The target is a phage integrase N-terminal SAM-like domain-containing protein from Bacillales.

Target sequence: MYGRKHGVFSIQLEEVNISTKKKSFEKSGTPIPQALEIVYQQMRIAGNRIRTIESYDYIINQFLKFNKLEFVEGITVESMYSYLDFINVSHQTKLIRLKSIKAVLCKFHNNG

Starting minibinder: SNDEEEKKERIEELFKEAVRLLAEVNDLSGFFAVLDLMEEGSYDEVIEGLEKMIAIYRAKKAAAQ

Predicted complex (target, then binder):
């Protein structure tokens, strides 16, 4: 309940009347942490277990940290390729990580 | 076992090429389609599907230029 972060009321990044004709550069993009929180809330409402959400969070954050991504709109095919090429793990491990990353990215896409 | 290993190597080669083509046009929808194929397909289905997608994107690229 106590806000140690400004997540709940840090709305000025996305709420600053961007629904109007914001400059194309007024932080044009959804901050990834805020987008992830929405996705995690959706997963909780759908009945996903906390450990499932934590597993997704672990994998997606490795991907984001590698690419140093800040905004959802900065996620590209190239960022996905670079990550998958870098991790250089077994086919099975790549498939597991791809499933989790795809699930999150699909929700970003649907929420946008 | 050797047959599966060869298929895994082929899939990796095809995946890299497909993703390279998708990255050139930044087609996230196409990338999601590749991920669906990788998730749902047998090794043979993945190989065939990736080969078809590569041909399609190469043809689109050639037609655009």
């Amino acid at each position: 309940m106590y806000g140690r972060k400004h997540g709940v009321f840090s709305i000025q990044l996305e709420e600053v009347n961007i629904s109007t004709k914001k400059k194309s550069f007024e932080k044009s993009g959804t901050p990834i942490p805020q987008a992830l929180e929405i996705v995690y809330q959706q997963m909780r409402i759908a009945g996903n277990r906390i450990r499932t959400i934590e597993s997704y969070d672990y994998i997606i954050n490795q991907f984001l940290k590698f690419n140093k991504l800040e905004f959802v709109e900065g996620i590209t095919v190239e960022s996905m390729y670079s990550y998958l090429d870098f991790i250089n793990v077994s086919h099975q491990t790549k498939l597991i990580r791809l499933k989790s990353i795809k699930a999150v990215l699909c929700k970003f896409h649907n929420n946008g | 076992s050797n047959d599966e290993e060869e298929k895994k190597e082929r899939i990796e080669e095809l995946f890299k090429e497909a993703v390279r083509l998708l990255a050139e046009v930044n087609d996230l929808s196409g990338f999601f389609a590749v991920l669906d194929l990788m998730e749902e397909g047998s090794y043979d289905e993945v190989i065939e599907g990736l080969e078809k997608m590569i041909a399609i994107y190469r043809a689109k690229k050639a037609a655009a230029q």

All structures and binding outcomes described here are computed, not measured.

## Step 1

What do N26Q, F32L and E39F do to the starting binder?

Prediction: Together they are computed to be unfavorable. Originally, binder Asn26 hydrogen-bonds to the backbone of target Val77, while Phe32 and Glu39 rest against target Leu105 and Lys99, respectively. The variant cannot be placed reliably, so the cause stays open and the starting design remains the current lead.

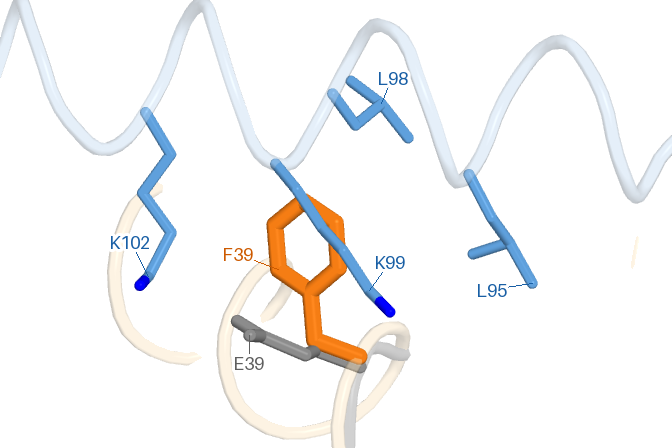
E39F overlaid on the earlier pose, with the old side chain gray, the new one orange, and target Leu95, Leu98, Lys99 and Lys102 blue. Only one of the repeated predictions is pictured each time, with dashes for its possible hydrogen bonds; the text counts only contacts that most of the models share.

## Step 2

How does the binder respond to V19W, R20M and L35Y?

Prediction: Modelled binding is reduced. In the current lead, Val19 meets target Tyr81, which Arg20 only grazes, and Leu35 lies against target Leu98 and Lys102. Aromatic rings may crowd these sites, but there is no dependable pose to confirm it.

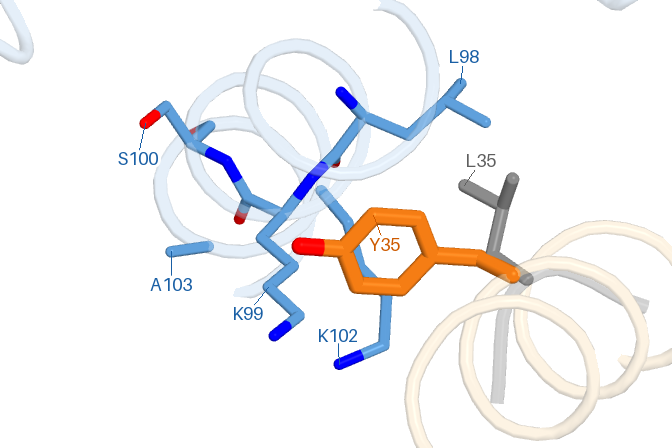
L35Y overlaid on the earlier pose, near target Leu98 and Lys102.

## Step 3

What follows from E12K, L22K and E39Q?

Prediction: The set is predicted to be very harmful. Beforehand, binder Glu12 has no steady partner, Leu22 brushes target Val77, and Glu39 contacts target Lys99. The variant's placement is uncertain, though its extra positive charge may suit this lysine-rich surface poorly.

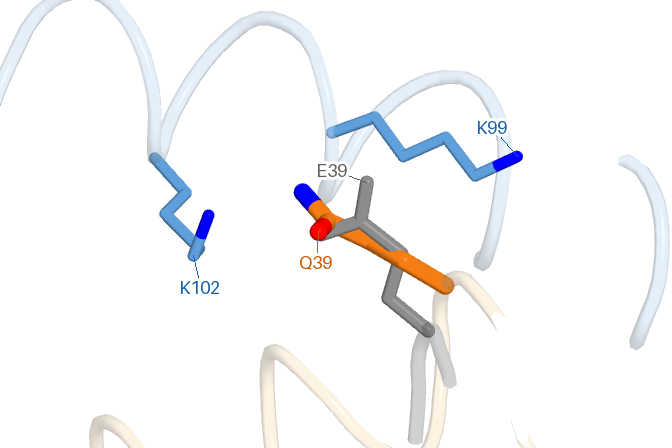
E39Q overlaid on the earlier pose, beside target Lys99 and Lys102.

## Step 4

What happens with L28M and S29Q, early in the binder's second helix?

Prediction: Computed binding is greatly improved, and this becomes the current lead. Met28 keeps leucine's contacts with target Thr76 and Val77 and also reaches Ile75. Elsewhere, binder Phe15 gains contact with target Leu95, and binder Arg20 settles against target Tyr81. Position 29 has no steady partner before or after, so the longer, flexible methionine is the likelier contributor, although neither substitution is tested alone.

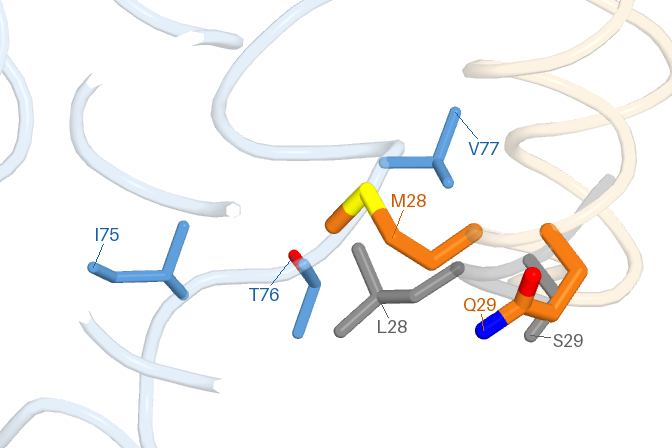
L28M and S29Q with target Ile75, Thr76 and Val77.

## Step 5

How do K16M, L35I and E39H affect the current lead?

Prediction: They are computed to be favorable, and all three are carried forward. Where binder Lys16 skims target Tyr81, Met16 lies against Tyr81, Leu84 and Asp85. Binder Ile35 retains target Leu98 and Lys102. Replacing a glutamate that now hardly reaches target Lys99, His39 contacts both that lysine and target Leu95, hydrogen-bonding to the latter's backbone. Binder Met38 also picks up target His91. Fuller packing along both helices plausibly explains the gain.

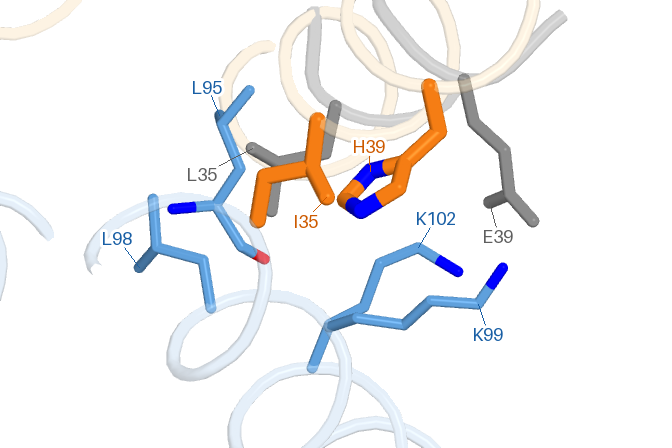
L35I and E39H with target Leu95, Leu98, Lys99 and Lys102.

## Step 6

What comes of E12T, F31R and H39M?

Prediction: Expected binding is sharply reduced, and the binder adopts a different pose. Binder Phe31 covers target Val77, Met80 and Leu98, whereas Arg31 keeps only Val77. Thr12 moves from target His91 to Leu13, and Met39 trades the hydrogen bond to target Leu95 for one to His91. A charge facing a hydrophobic patch may drive the rearrangement.

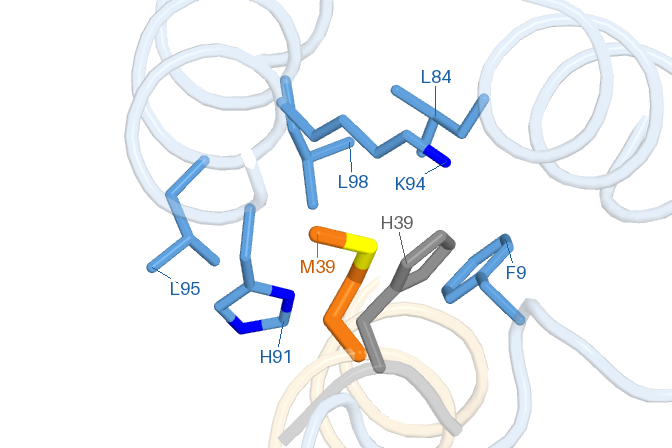
H39M with the old binder overlaid on the new pose, near target Phe9, Leu84, His91, Lys94 and Leu95.

## Step 7

What is the effect of K8R and Y43L?

Prediction: Modelled binding is essentially unchanged, and neither is kept. Binder positions 8 and 43, in the first and third helices, have no steady target contact before or after. Binder Met38 loses target His91 at no evident cost.

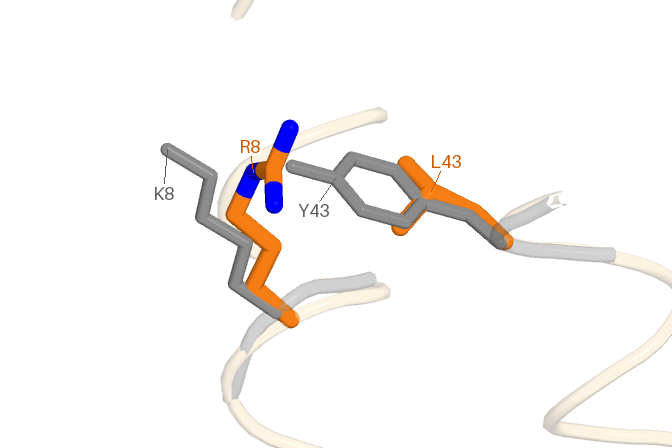
K8R and Y43L, with no target residue near enough to draw.

## Step 8

How do R20Y, A23L and H39E fare?

Prediction: They are computed to be strongly unfavorable. Binder Leu23 adds contact with target Tyr81, but Tyr20 retains little of arginine's contact with that ring. Returning to Glu39 gives up the packing and hydrogen bond at target Leu95. Binder Met16 also loses target Leu84 and Asp85, so the damage may be spread across both helices.

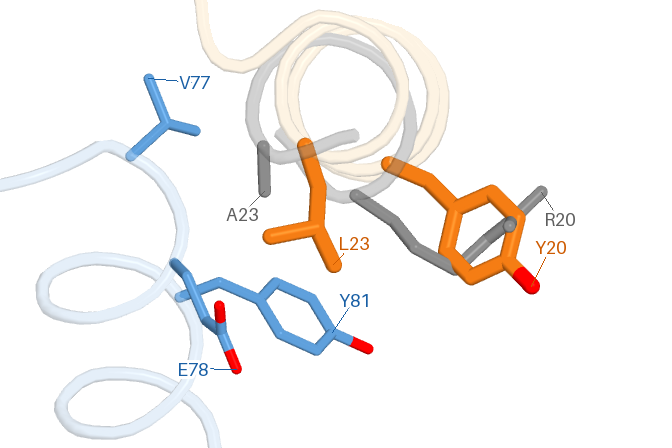
A23L and R20Y with target Val77, Glu78 and Tyr81.

## Step 9

What do F31L, V34A and K52R bring?

Prediction: The trio is predicted to be helpful and joins the current lead. Binder Leu31 holds target Val77 and Met80 but releases Leu98, while positions 34 and 52 have no steady contacts either way. Target His91 leaves binder Phe15 and Met38, gaining Lys8, Ile11 and a hydrogen bond from Glu12. Smaller side chains may let the helices settle differently, though no single substitution can be credited.

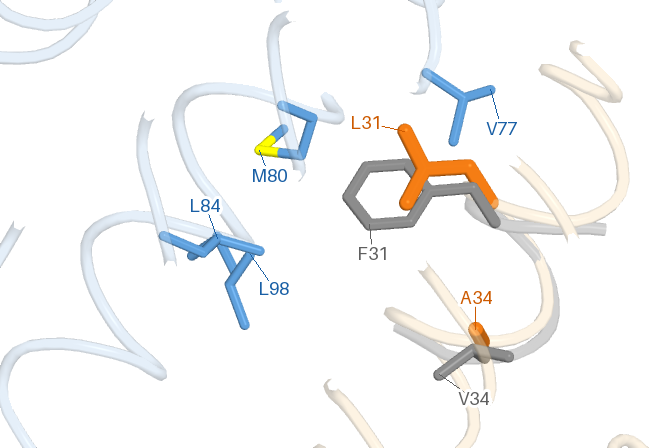
F31L and V34A with target Val77, Met80, Leu84 and Leu98.

## Step 10

Where do E12R and R20H leave the design?

Prediction: Computed binding is about the same, and the current lead stands. His20 contacts target Tyr81 as arginine does. Arg12 forfeits glutamate's hydrogen bond to target His91 and salt bridge with target Lys94, and the contacts do not explain why this costs so little.

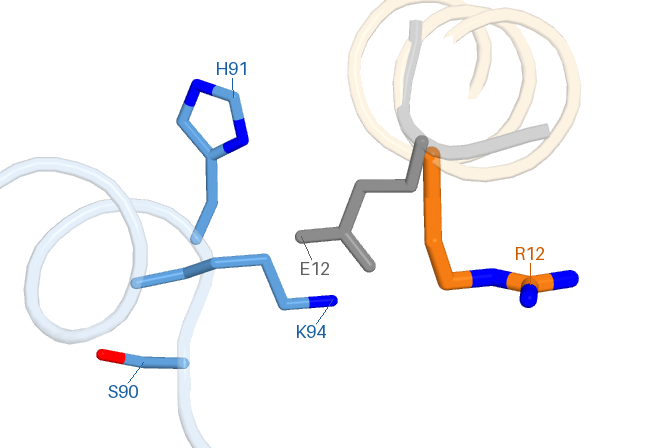
E12R with target Ser90, His91 and Lys94.

## Step 11

What results from K8Y, L31Y and F32V?

Prediction: Modelled binding is greatly reduced, and no trustworthy pose emerges. In the current lead, Lys8 meets target His91, Leu31 meets target Val77 and Met80, and Phe32 spans target Lys102, Leu105 and Cys106. Tyrosine at 31 may bury a hydroxyl, and valine may be too short to replace the ring at 32.

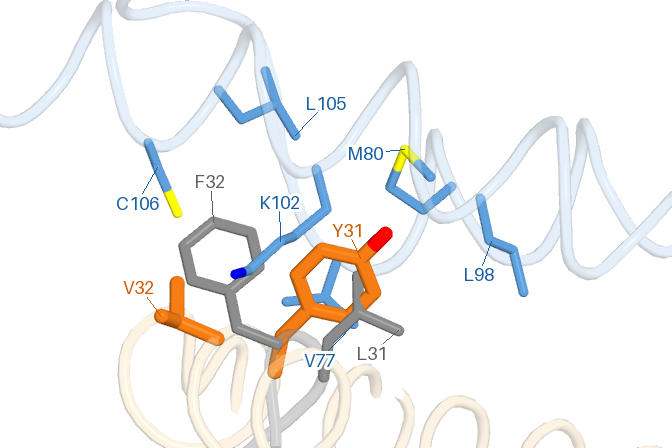
L31Y and F32V with target Val77, Met80, Lys102, Leu105 and Cys106.

## Step 12

How does the binder take K8T, I11K and V19Y?

Prediction: These substitutions are predicted to be very harmful. Binder Tyr19 extends beyond valine's partner, target Tyr81, to Val77, Met80, Leu84 and Leu98. However, positions 8 and 11 lose target His91, Glu12 loses target Lys94, and Phe15 loses target Leu84. The large ring seems to win its contacts by displacing the rest of its helix.

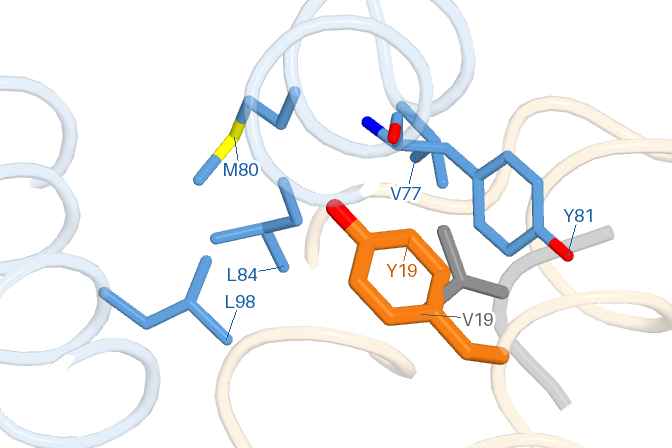
V19Y with target Val77, Met80, Tyr81, Leu84 and Leu98.

## Step 13

What if E12R is paired with L31A?

Prediction: The pair is computed to be highly unfavorable. Binder Arg12 replaces the salt bridge to target Lys94 with a nearby like charge, and Ala31 keeps target Val77 but loses Met80. Since E12R is tolerated in step 10, the shortened side chain at 31 is the stronger suspect.

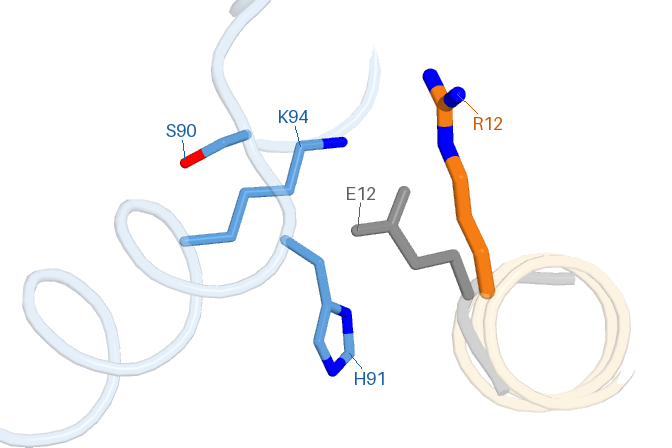
E12R beside target Ser90, His91 and Lys94.

## Step 14

How do E12I, D36E and M38Q play out?

Prediction: Expected binding is much reduced. Binder Glu36 preserves the salt bridge with target Lys102, and Gln38 adds a hydrogen bond to target His91. Ile12 still touches that histidine but cannot make glutamate's polar bonds, and binder Lys8 and Ile11 lose it altogether. Step 10 sheds those same bonds harmlessly, so their loss is probably not the whole explanation.

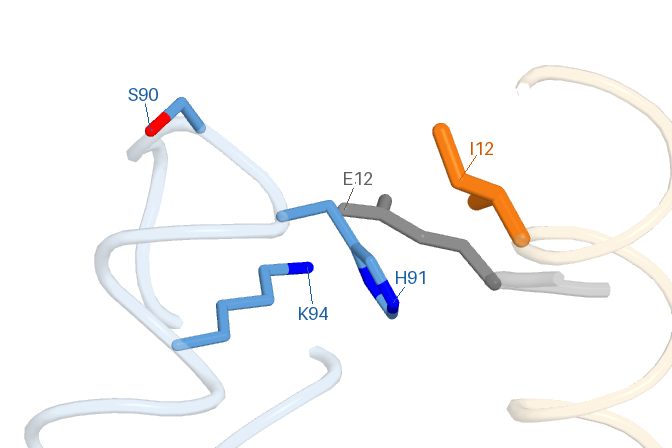
E12I with target Ser90, His91 and Lys94.

## Step 15

What do F32N and I35V do in the second helix?

Prediction: They are predicted to be severely harmful. Binder Val35 keeps target Leu98 and Lys102, but Asn32 loses target Leu105 and only skims Lys102 and Cys106. A small polar amide probably cannot replace phenylalanine's broad nonpolar face, although the shorter valine may contribute too.

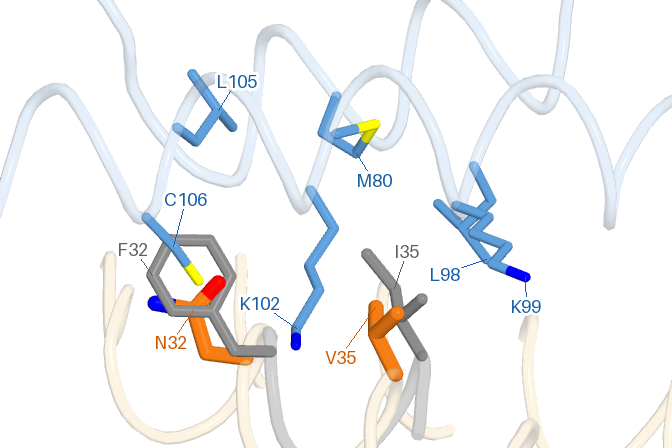
I35V and F32N with target Leu98, Lys102, Leu105 and Cys106.

## Step 16

What happens when F15Y and L31Y introduce two tyrosines?

Prediction: Computed binding is steeply reduced, with no reliable placement. In the current lead, Phe15 sits against target Leu84 and Leu98, and Leu31 against target Val77 and Met80. These nonpolar patches may tolerate hydroxyls poorly. L31Y also appears in step 11, but never alone.

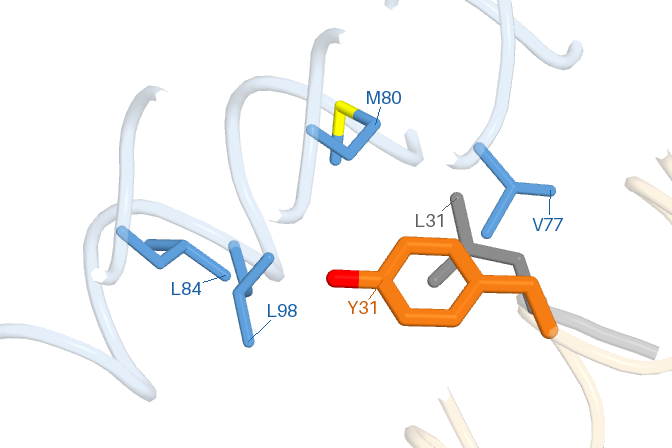
L31Y with target Val77, Met80, Leu84 and Leu98.

## What the target wants

The best design comes from step 9 and carries K16M, L28M, S29Q, F31L, V34A, L35I, E39H and K52R. Its predicted binding is greatly improved over the start, and its interface is modelled with confidence.

Final sequence: SNDEEEKKERIEELFMEAVRLLAEVNDMQGLFAAIDLMHEGSYDEVIEGLERMIAIYRAKKAAAQ

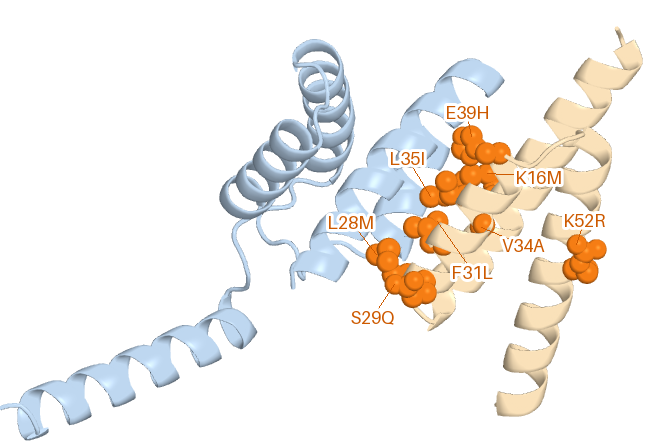
The final complex, with the target pale blue, the binder pale orange, and side chains that differ from the start as orange spheres.

The predictions favor a hydrophobic face across two binder helices. On the first, Phe15, Met16 and a compact Val19 cover target Tyr81, Leu84 and Leu98. On the second, flexible Met28 reaches target Ile75, medium-sized Leu31 meets target Val77 and Met80, aromatic Phe32 covers target Leu105, and aliphatic Ile35 meets target Leu98.

Polar contacts border this face in the favored design. Binder Asn26 and His39 hydrogen-bond to the target backbone, while acidic Asp36 and Glu12 pair with target Lys102 and Lys94, though Glu12 appears replaceable in one setting.

The predictions argue against arginine, alanine or tyrosine at binder position 31, smaller residues at 32, and bulky aromatics at 19. Each of these warnings is an inference from substitutions made in groups.